# Mutating a nanobody against a bacterial DUF7660 protein

The target is a bacterial DUF7660 domain-containing protein.

Target sequence: MSGSDDLDELLERVNDEQSFIAFIQALGADFALERTMNEPLSPYGLGALGWENGSVDAFLEAAGAWAIDSSRLVGADVSSANVWQRCASILLAGKFYE

Starting nanobody sequence: QVQLQESGGGLVQAGGSLRLSCAASGRITSSNPMGWYRQAPGKEREFVATIKRLGITHYADSVKGRFTISRDNAKNTVYLQMNSLKPEDTAVYYCAAGGPNLTKALMERGALDYWGQGTQVTVSS

Co-folded model of the target and the binder:
């Protein structure tokens, strides 16, 4: 089972500490998998898994920025069922938020 | 397989507003980025606005502040609210959708898998 294919499904199921930990591990595995890929730039994906923030500081800055921005928004795309899922969403945003 | 159908185009006076809709059928969720692109006669197709996972939006500089992209996941529909329209906004507007891992740079280049047939927007002076 690839970690990158399951991130959306795992996020939907985050509802407690155990499922949140599993999500964090899958997010880290997703980054690690991208680092092993050699694909050149392509029109539909780089063989890359969509990471736009590749250092710890960039990742954390992006996650924090999205957390602030999204706290003012209400809607299906930003809604979370619980605090664990909210935290997982913030971390996921660290992958690609700018 | 995904099919995209645009609607809401038409003729409008400068300064006016239009709302475009793009209904998606097939396997599309909030994880799939969707966007609007436009092509004026004799010009290259250009990026207008995109929405991707977590509700994250991006806009071309030429439309920022005037256009708003939004998504209704229950109806599987993406909207483009166009305000303060200018004659320069005249174009065929296309809806597009792609895979969840598309980067901002690839979306701006229009590297999306699925495209609608387009809807004409004409802004008269």
């Amino acid at each position: 089972m690839s970690g990158s294919d399951d991130l959306d499904e795992l996020l939907e199921r985050v509802n407690d500490e155990q499922s949140f930990i599993a999500f964090i591990q899958a997010l880290g595995a997703d980054f690690a998998l991208e680092r092993t890929m050699n694909e050149p730039l392509s029109p539909y994906g780089l063989g890359a898994l969509g990471w736009e923030n590749g250092s710890v500081d960039a990742f954390l800055e992006a996650a924090g920025a999205w957390a602030i921005d999204s706290s003012r928004l209400v809607g299906a795309d930003v809604s979370s069922a619980n605090v664990w899922q909210r935290c997982a969403s913030i971390l996921l945003a660290g992958k690609f938020y700018e | 397989q995904v099919q995209l159908q645009e609607s809401g185009g038409g003729l409008v006076q400068a300064g006016g507003s239009l709302r475009l809709s793009c209904a998606a059928s097939g396997r599309i969720t909030s994880s799939n980025p969707m966007g609007w692109y436009r092509q004026a006669p004799g010009k290259e197709r250009e990026f207008v606005a995109t929405i991707k996972r977590l509700g994250i939006t991006h806009y071309a500089d030429s439309v920022k502040g005037r256009f708003t992209i939004s998504r209704d996941n229950a109806k599987n529909t993406v909207y483009l609210q166009m305000n303060s329209l200018k004659p320069e906004d005249t174009a065929v507007y296309y809806c597009a959708a792609g895979g969840p891992n598309l980067t901002k740079a690839l979306m701006e280049r229009g590297a999306l898998d699925y495209w609608g047939q387009g809807t004409q927007v004409t802004v008269s002076s």

All structures and binding changes here come from a model's prediction of each variant's interface, not from measurement.

## P100K + K104T

The double mutant P100K + K104T comes out about level with the starting design in the prediction. Both positions lie in CDR3, the nanobody's third binding loop. P100 only grazes target D8, whereas lysine there forms salt bridges with target D5 and D8. Threonine at 104 gives up a salt bridge to target E98, but keeps the backbone hydrogen bond to target E52 and adds further hydrogen bonding to it. Nanobody T103 also meets target G50. The gains and the loss may cancel, and the starting design remains the best design so far.

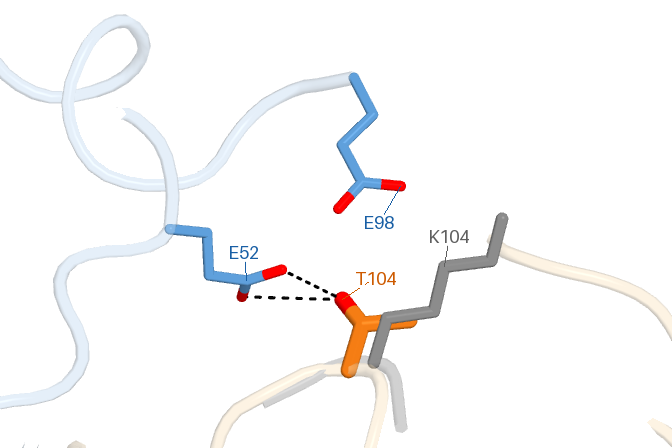
K104T beside target E52 and E98, with the old side chain in gray, the new one in orange and target residues in blue. The close-ups each come from a single predicted structure, whose polar contacts are dashed; the description keeps to bonds found in a majority of the models.

## N101Y + A111P

With N101Y + A111P, both in CDR3, the nanobody comes out behind in the prediction. N101 originally rests against target L49, while A111 has no stable contact. The model cannot place the mutant reliably, so its new contacts are unknown. Tyrosine may be too bulky, or proline may restrict the loop's backbone. Neither mutation is kept.

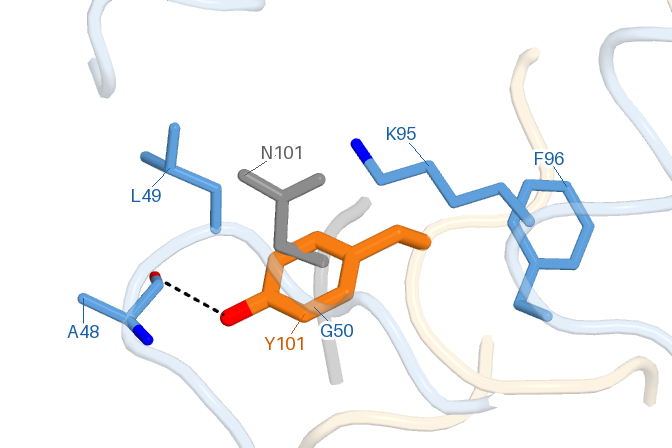
N101Y with target A48, L49, G50, K95 and F96.

## S31G + D113Y

The prediction puts S31G + D113Y behind the best design so far, and the pair is dropped. S31, in CDR1, hydrogen-bonds to target D8, while D113, in CDR3, makes no lasting contact. Glycine removes the serine hydroxyl and loosens the backbone, which could be costly, but the mutant's placement is too uncertain to show this.

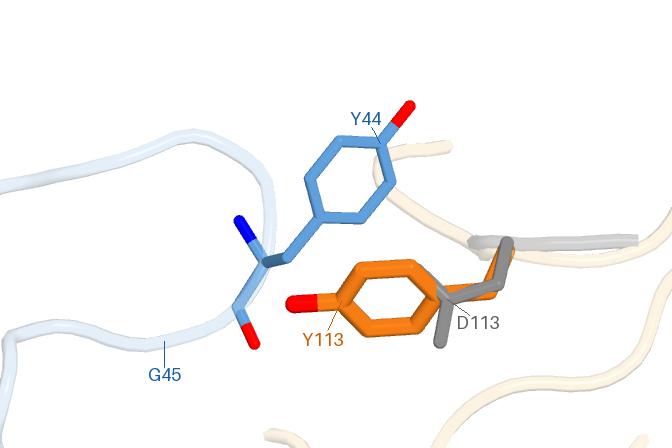
D113Y overlaid on the earlier design's pose, with target Y44 and G45.

## R53A + N101Q

R53A + N101Q also comes out behind and is discarded. R53, in CDR2, forms a salt bridge with target D8 and lies against target F96. Alanine has neither the charge nor the reach for that role. Glutamine at 101 keeps the amide but lengthens the side chain that meets target L49. The lost charge is a plausible cause, although no dependable complex emerges and neither mutation is tested alone.

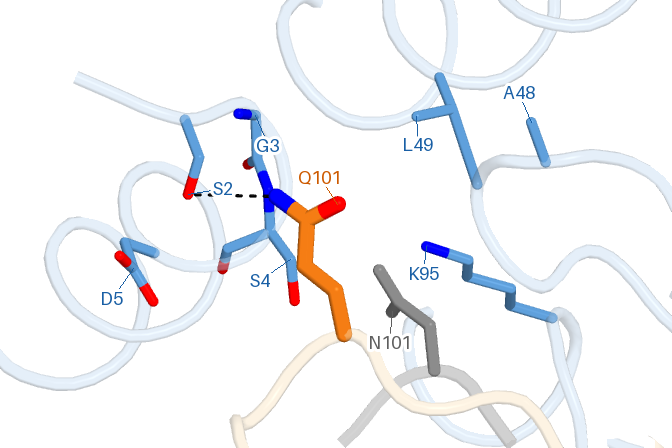
N101Q among target residues including S4, D5, L49 and K95.

## N101Y + D113L

Combining N101Y + D113L leaves the mutant behind in the prediction, so the starting design stays. A large ring replaces the small amide next to target L49, and CDR3 loses a negative charge at a position with no regular target partner. The new contacts are unresolved. A second setback with tyrosine casts suspicion on it without clearing the leucine.

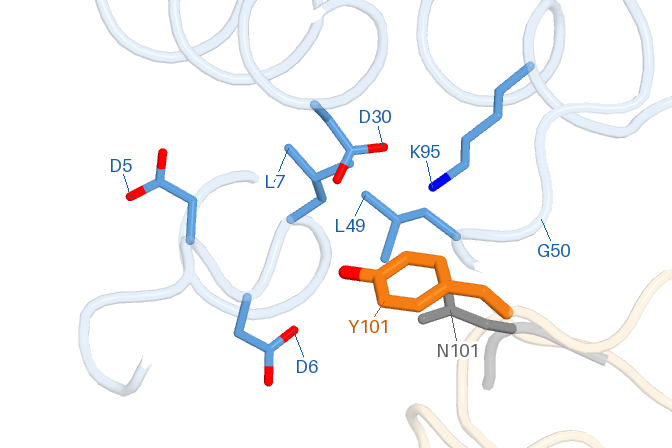
N101Y with target residues including D5, L7, L49 and K95.

## G55R + D113F

The mutant G55R + D113F falls behind the best design so far and is set aside. Neither G55 in CDR2 nor D113 in CDR3 consistently touches the target, and the mutant has no reliable placement, so contacts do not explain the result. Glycine permits backbone shapes that other residues resist, which may matter between the contact residues L54 and I56 of the nanobody.

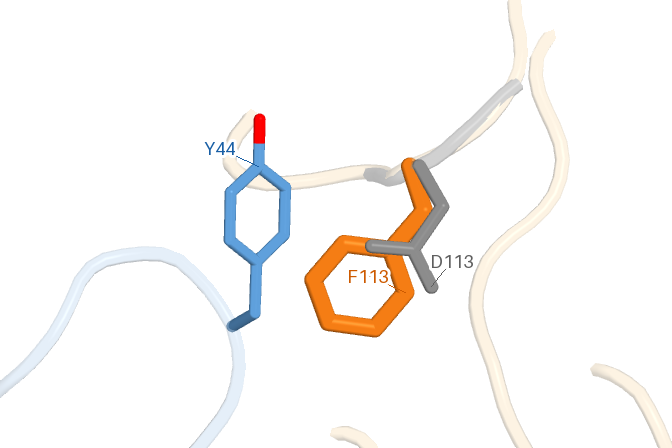
D113F superimposed on the earlier design's pose, with target Y44.

## I56T + L112H

In the prediction, I56T + L112H comes out behind, and neither mutation is carried forward. I56, in CDR2, sits against the aromatic target residues W66, F96 and Y97, while L112, in CDR3, has no persistent contact. Threonine is branched like isoleucine but carries a hydroxyl, which may suit these rings poorly. This remains an inference because the mutant's binding geometry is uncertain.

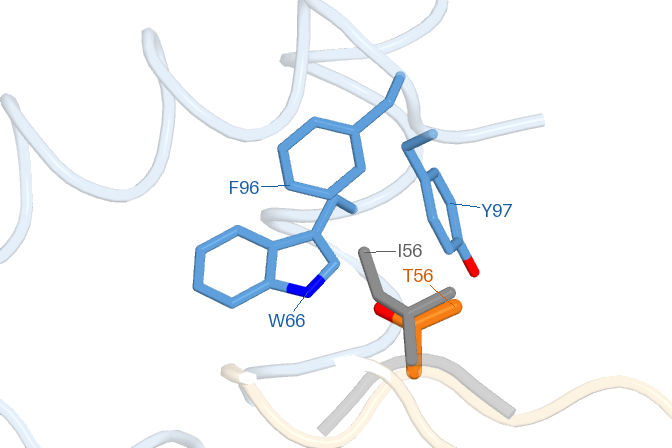
I56T overlaid on the earlier design's pose, with target W66, F96 and Y97.

## I51K + D113V

I51K + D113V trails the best design so far and is not kept. Neither original residue has a stable target contact, and the mutant cannot be positioned with confidence, so the interface offers no explanation. Position 51, at the start of CDR2, commonly faces a nanobody's core, where a lysine could disturb the loop's support.

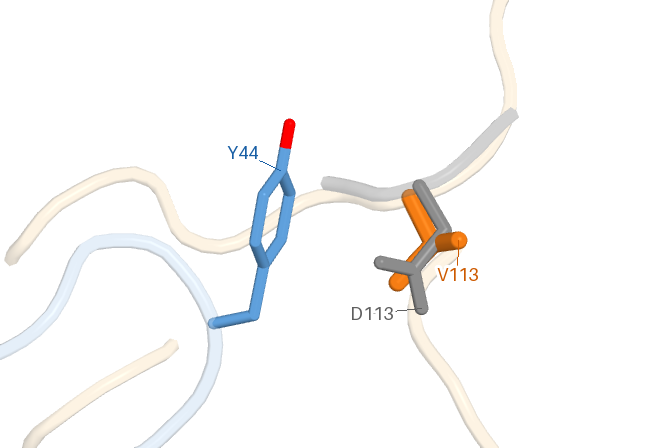
D113V laid onto the earlier design's pose, with target Y44.

## I56L + P100L

The pair I56L + P100L comes out behind in the prediction and is dropped. Leucine keeps position 56 hydrophobic but moves its branch point, changing the shape offered to target W66, F96 and Y97. At 100, it replaces a proline that only brushes target D8 but may stiffen CDR3. Without a trustworthy complex, either change could be responsible.

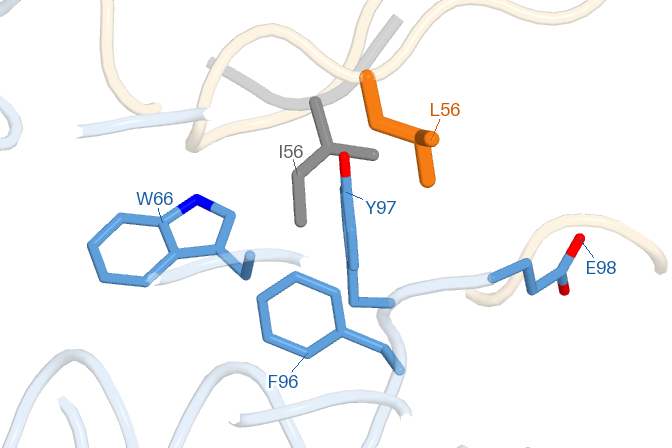
I56L beside target W66, F96, Y97 and E98.

## K52I + L112Y

With K52I + L112Y, the design again lands behind, and the starting sequence stands. Nanobody K52, in CDR2, forms a salt bridge with target E52 and leans on target F96. Isoleucine can offer a nonpolar surface but cannot pair with the acid. That loss seems a likelier cause than the change at 112, which has no regular contact, though the mutant's own contacts are undetermined.

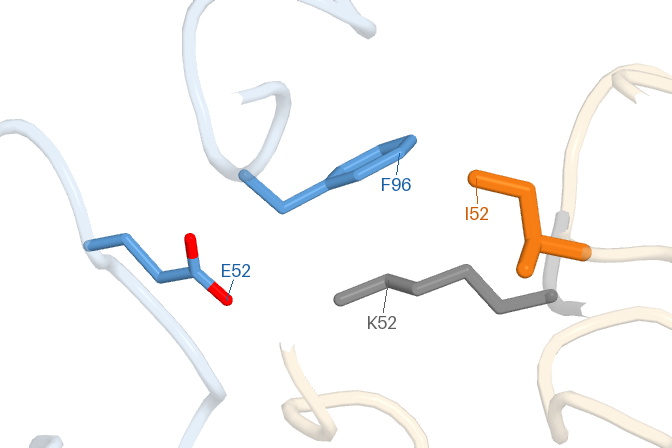
K52I with target E52 and F96.

## L54Y + I56M

The prediction places L54Y + I56M behind the best design so far, so both CDR2 mutations are discarded. L54 nestles among target W66, S89, L92, A93 and F96, and I56 covers the adjoining aromatic surface. Tyrosine may be too large for this mostly hydrophobic site, and methionine is longer and more flexible than isoleucine. The model finds no convincing arrangement for the pair.

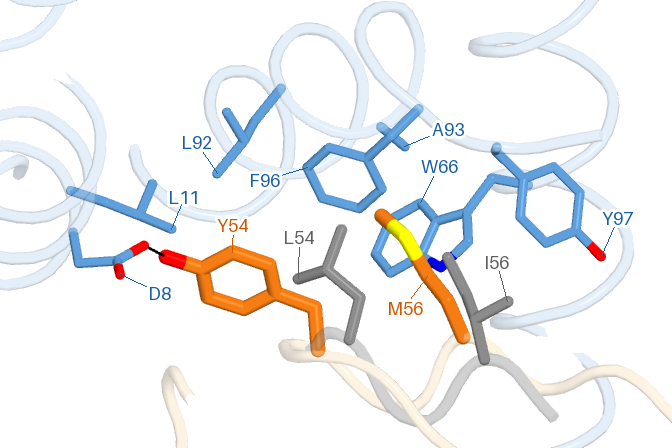
L54Y + I56M with target residues including W66, L92, A93, F96 and Y97.

## N101Y + L106E

N101Y + L106E comes out behind as well and is not retained. Besides altering the residue next to target L49, it puts a charge at CDR3 position 106, where leucine lightly touches target S42 and Y44. The resulting complex is uncertain. N101Y has now fallen behind with three different partners, which suggests, without proving, that the ring is unwelcome.

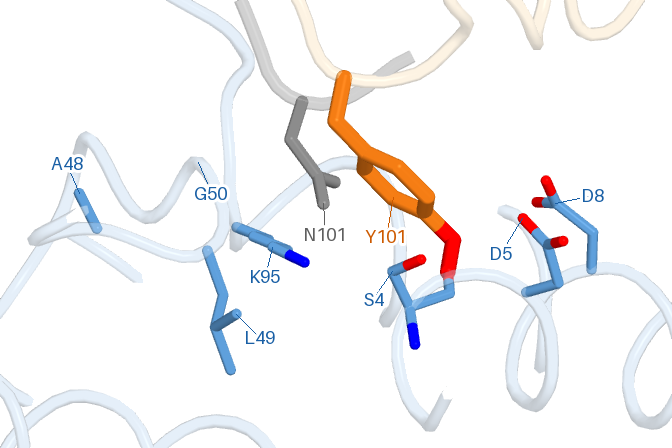
N101Y among target residues including S4, D8, L49 and G50.

## G55K + T103R

For G55K + T103R, the predicted result is behind the best design so far, which stays unchanged. T103, in CDR3, rests against target E52, while G55 has no firm contact. Arginine near a glutamate might look attractive, but a salt bridge needs room and suitable geometry. The model gives no secure placement, so crowding at 103 and the loss of glycine at 55 both remain possible causes.

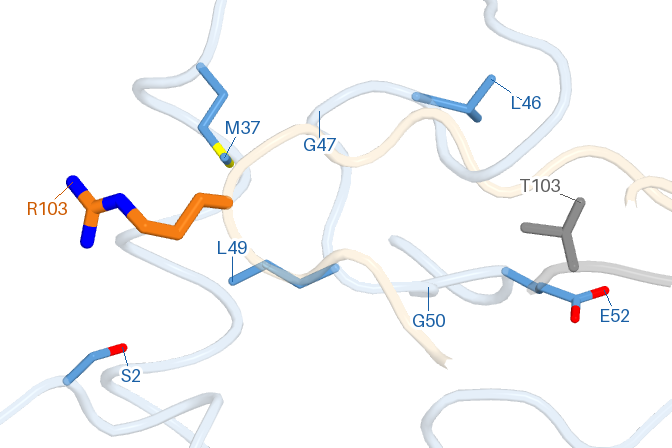
T103R overlaid on the earlier design's pose, with target residues including G47, L49, G50 and E52.

## S31M + L106I

S31M + L106I ends up behind in the prediction and is set aside. Methionine lacks the hydroxyl that suits S31 to hydrogen bonding with target D8, and isoleucine reshapes a residue that only skims target S42 and Y44. The new contacts cannot be assigned. Together with the mutant carrying S31G, this hints that position 31 prefers a small polar side chain.

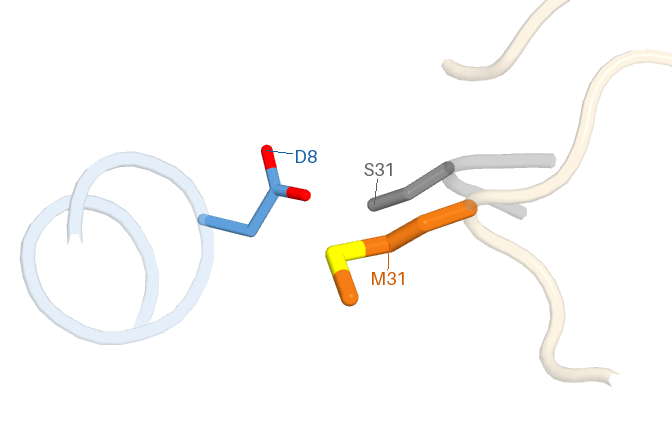
S31M superimposed on the earlier design's pose, with target D8.

## R53K + I56V

R53K + I56V comes out far ahead in the prediction and becomes the best design so far. In CDR2, lysine at 53 preserves the salt bridge to target D8 and the contact with target F96, and now also fits closely against D8. Valine at 56 stays against target F96 and Y97 but no longer reaches target W66. Nanobody T103 gains a contact with target G50.

Both mutations trim a side chain while preserving its chemistry, which may let the loop settle more comfortably. Unlike threonine, leucine or methionine, valine is both nonpolar and branched next to the backbone, as isoleucine is. The mutations arrive together, so neither can take the credit alone.

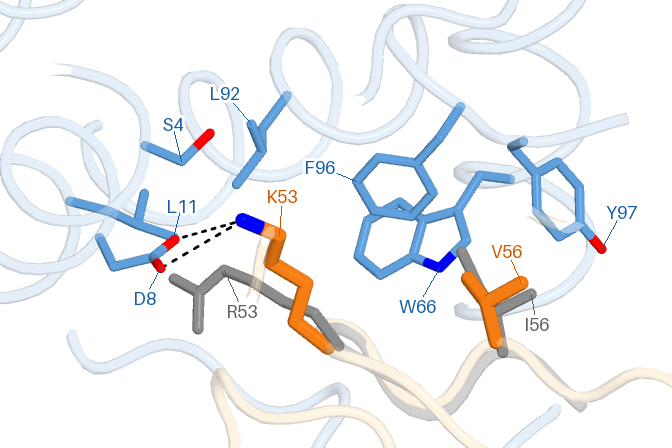
R53K + I56V with target residues including D8, W66, F96 and Y97.

## L54Q + G55A

Added to this new design, L54Q + G55A comes out far behind, and both mutations are dropped. In the best design so far, L54 makes a backbone hydrogen bond to target W66 and sits among target W66, S89, L92, A93 and F96. Glutamine would bring a polar amide into that largely nonpolar site, while alanine could strain the neighboring turn. Either might explain why the model no longer places the nanobody reliably.

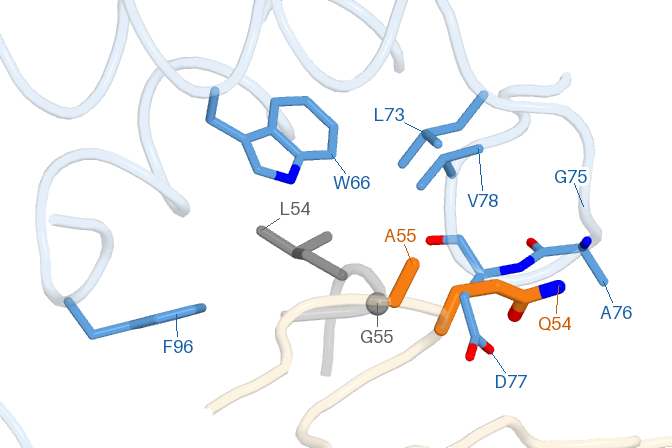
L54Q + G55A overlaid on the earlier design's pose, with target residues including W66, D77, V78 and F96.

## V56Y + N101D

The prediction puts V56Y + N101D far behind the best design so far, and neither is kept. Tyrosine may overfill the space valine occupies beside target F96 and Y97. Aspartate preserves the size of N101 but introduces a negative charge near target L49, on an already acidic protein. No reliable complex is available to separate these explanations.

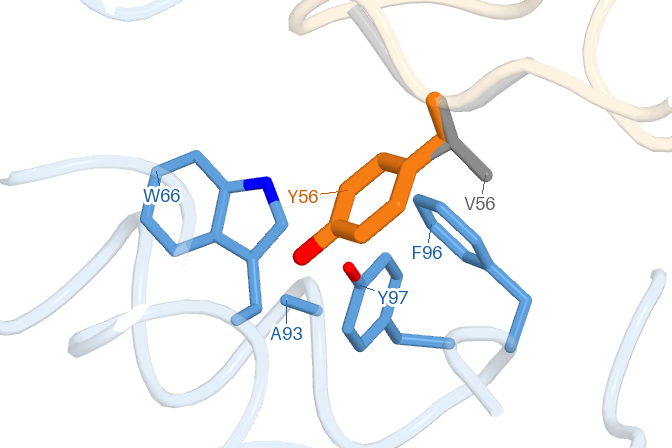
V56Y laid onto the earlier design's pose, with target W66, A93, F96 and Y97.

## S31T + K52R

With S31T + K52R, the nanobody comes out ahead in the prediction, and both mutations join the best design so far. In CDR1, threonine stays against target D8 but loses serine's hydrogen bond. In CDR2, arginine keeps the salt bridge to target E52 and the contact with target F96, a setting its flat, charged end may suit. Elsewhere, nanobody framework residue R71 gains a salt bridge to target D77, and nanobody N101 now touches target S4. The benefit may therefore reflect a small adjustment across the interface, and cannot be assigned to one mutation.

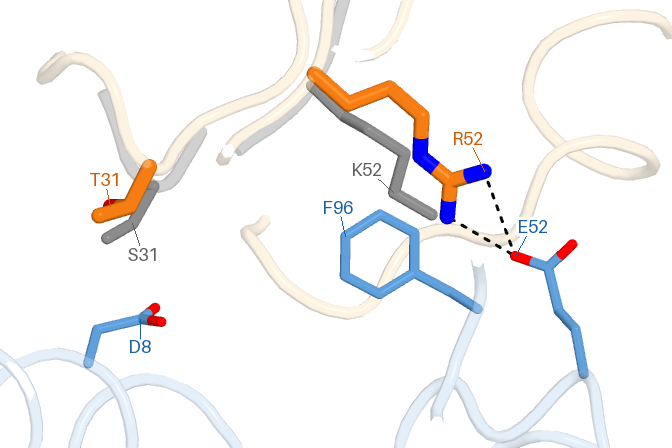
S31T + K52R with target D8, E52 and F96.

## R52K + K104R

R52K + K104R comes out behind the best design so far and is not adopted. Lysine at 52 retains the contacts with target E52 and F96. Arginine at 104, in CDR3, retains the backbone hydrogen bond to target E52, along with the packing and salt bridge at target E98. Nanobody H58 gains contact with target E98, while nanobody N101 loses target S4. These modest differences do not clearly explain the outcome.

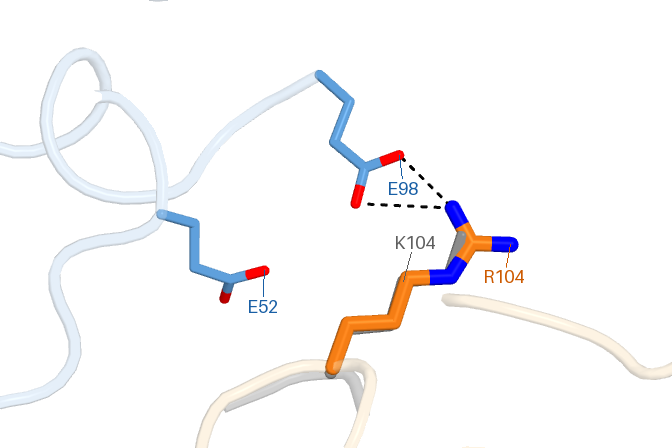
K104R beside target E52 and E98.

## The final design and what the target wants

The best design overall carries S31T + K52R + R53K + I56V. It comes out far ahead of the starting design in the prediction, with moderate confidence in its modelled interface.

Final nanobody sequence: QVQLQESGGGLVQAGGSLRLSCAASGRITSTNPMGWYRQAPGKEREFVATIRKLGVTHYADSVKGRFTISRDNAKNTVYLQMNSLKPEDTAVYYCAAGGPNLTKALMERGALDYWGQGTQVTVSS

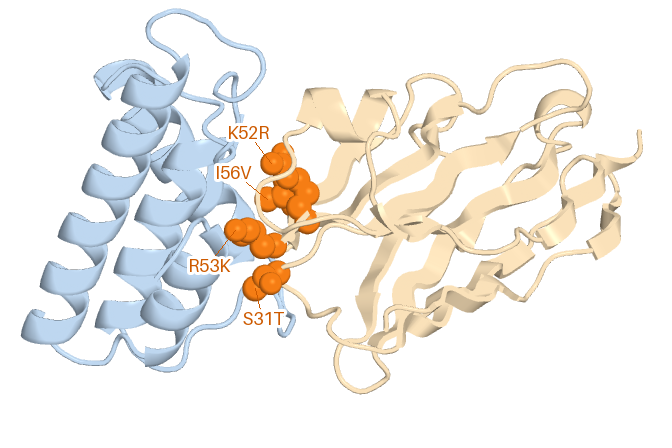
The whole final complex, with the target in pale blue, the nanobody in pale orange and side chains that differ from the start as orange spheres.

The predictions favor a binder whose CDR2 covers the target's hydrophobic patch with compact, nonpolar side chains. Leucine at 54 meets target W66, L92, A93 and F96, valine at 56 meets target F96 and Y97, and glycine remains between them.

Around this patch, they favor positive charges matched to particular acids: nanobody R52 with target E52, nanobody K53 with target D8, nanobody R71 with target D77, and nanobody K104 with target E98. Small polar nanobody residues complete the interface. T31 lies against target D8, framework N73 hydrogen-bonds to target D77, N101 hydrogen-bonds to target S4 and touches target L49, and T103 meets target G50 and E52.

The predictions disfavor mutants that remove the charge at nanobody position 52 or 53, put polar or aromatic residues at 54 or 56, replace G55 or N101, or place long side chains at 31 or 103. Positions without stable contacts are not automatically free to change, since every mutant replacing nanobody D113 falls behind. Because all mutations come in pairs, these preferences are inferences. Overall, the predictions favor keeping each contact residue's chemical character while making small adjustments to its size and shape.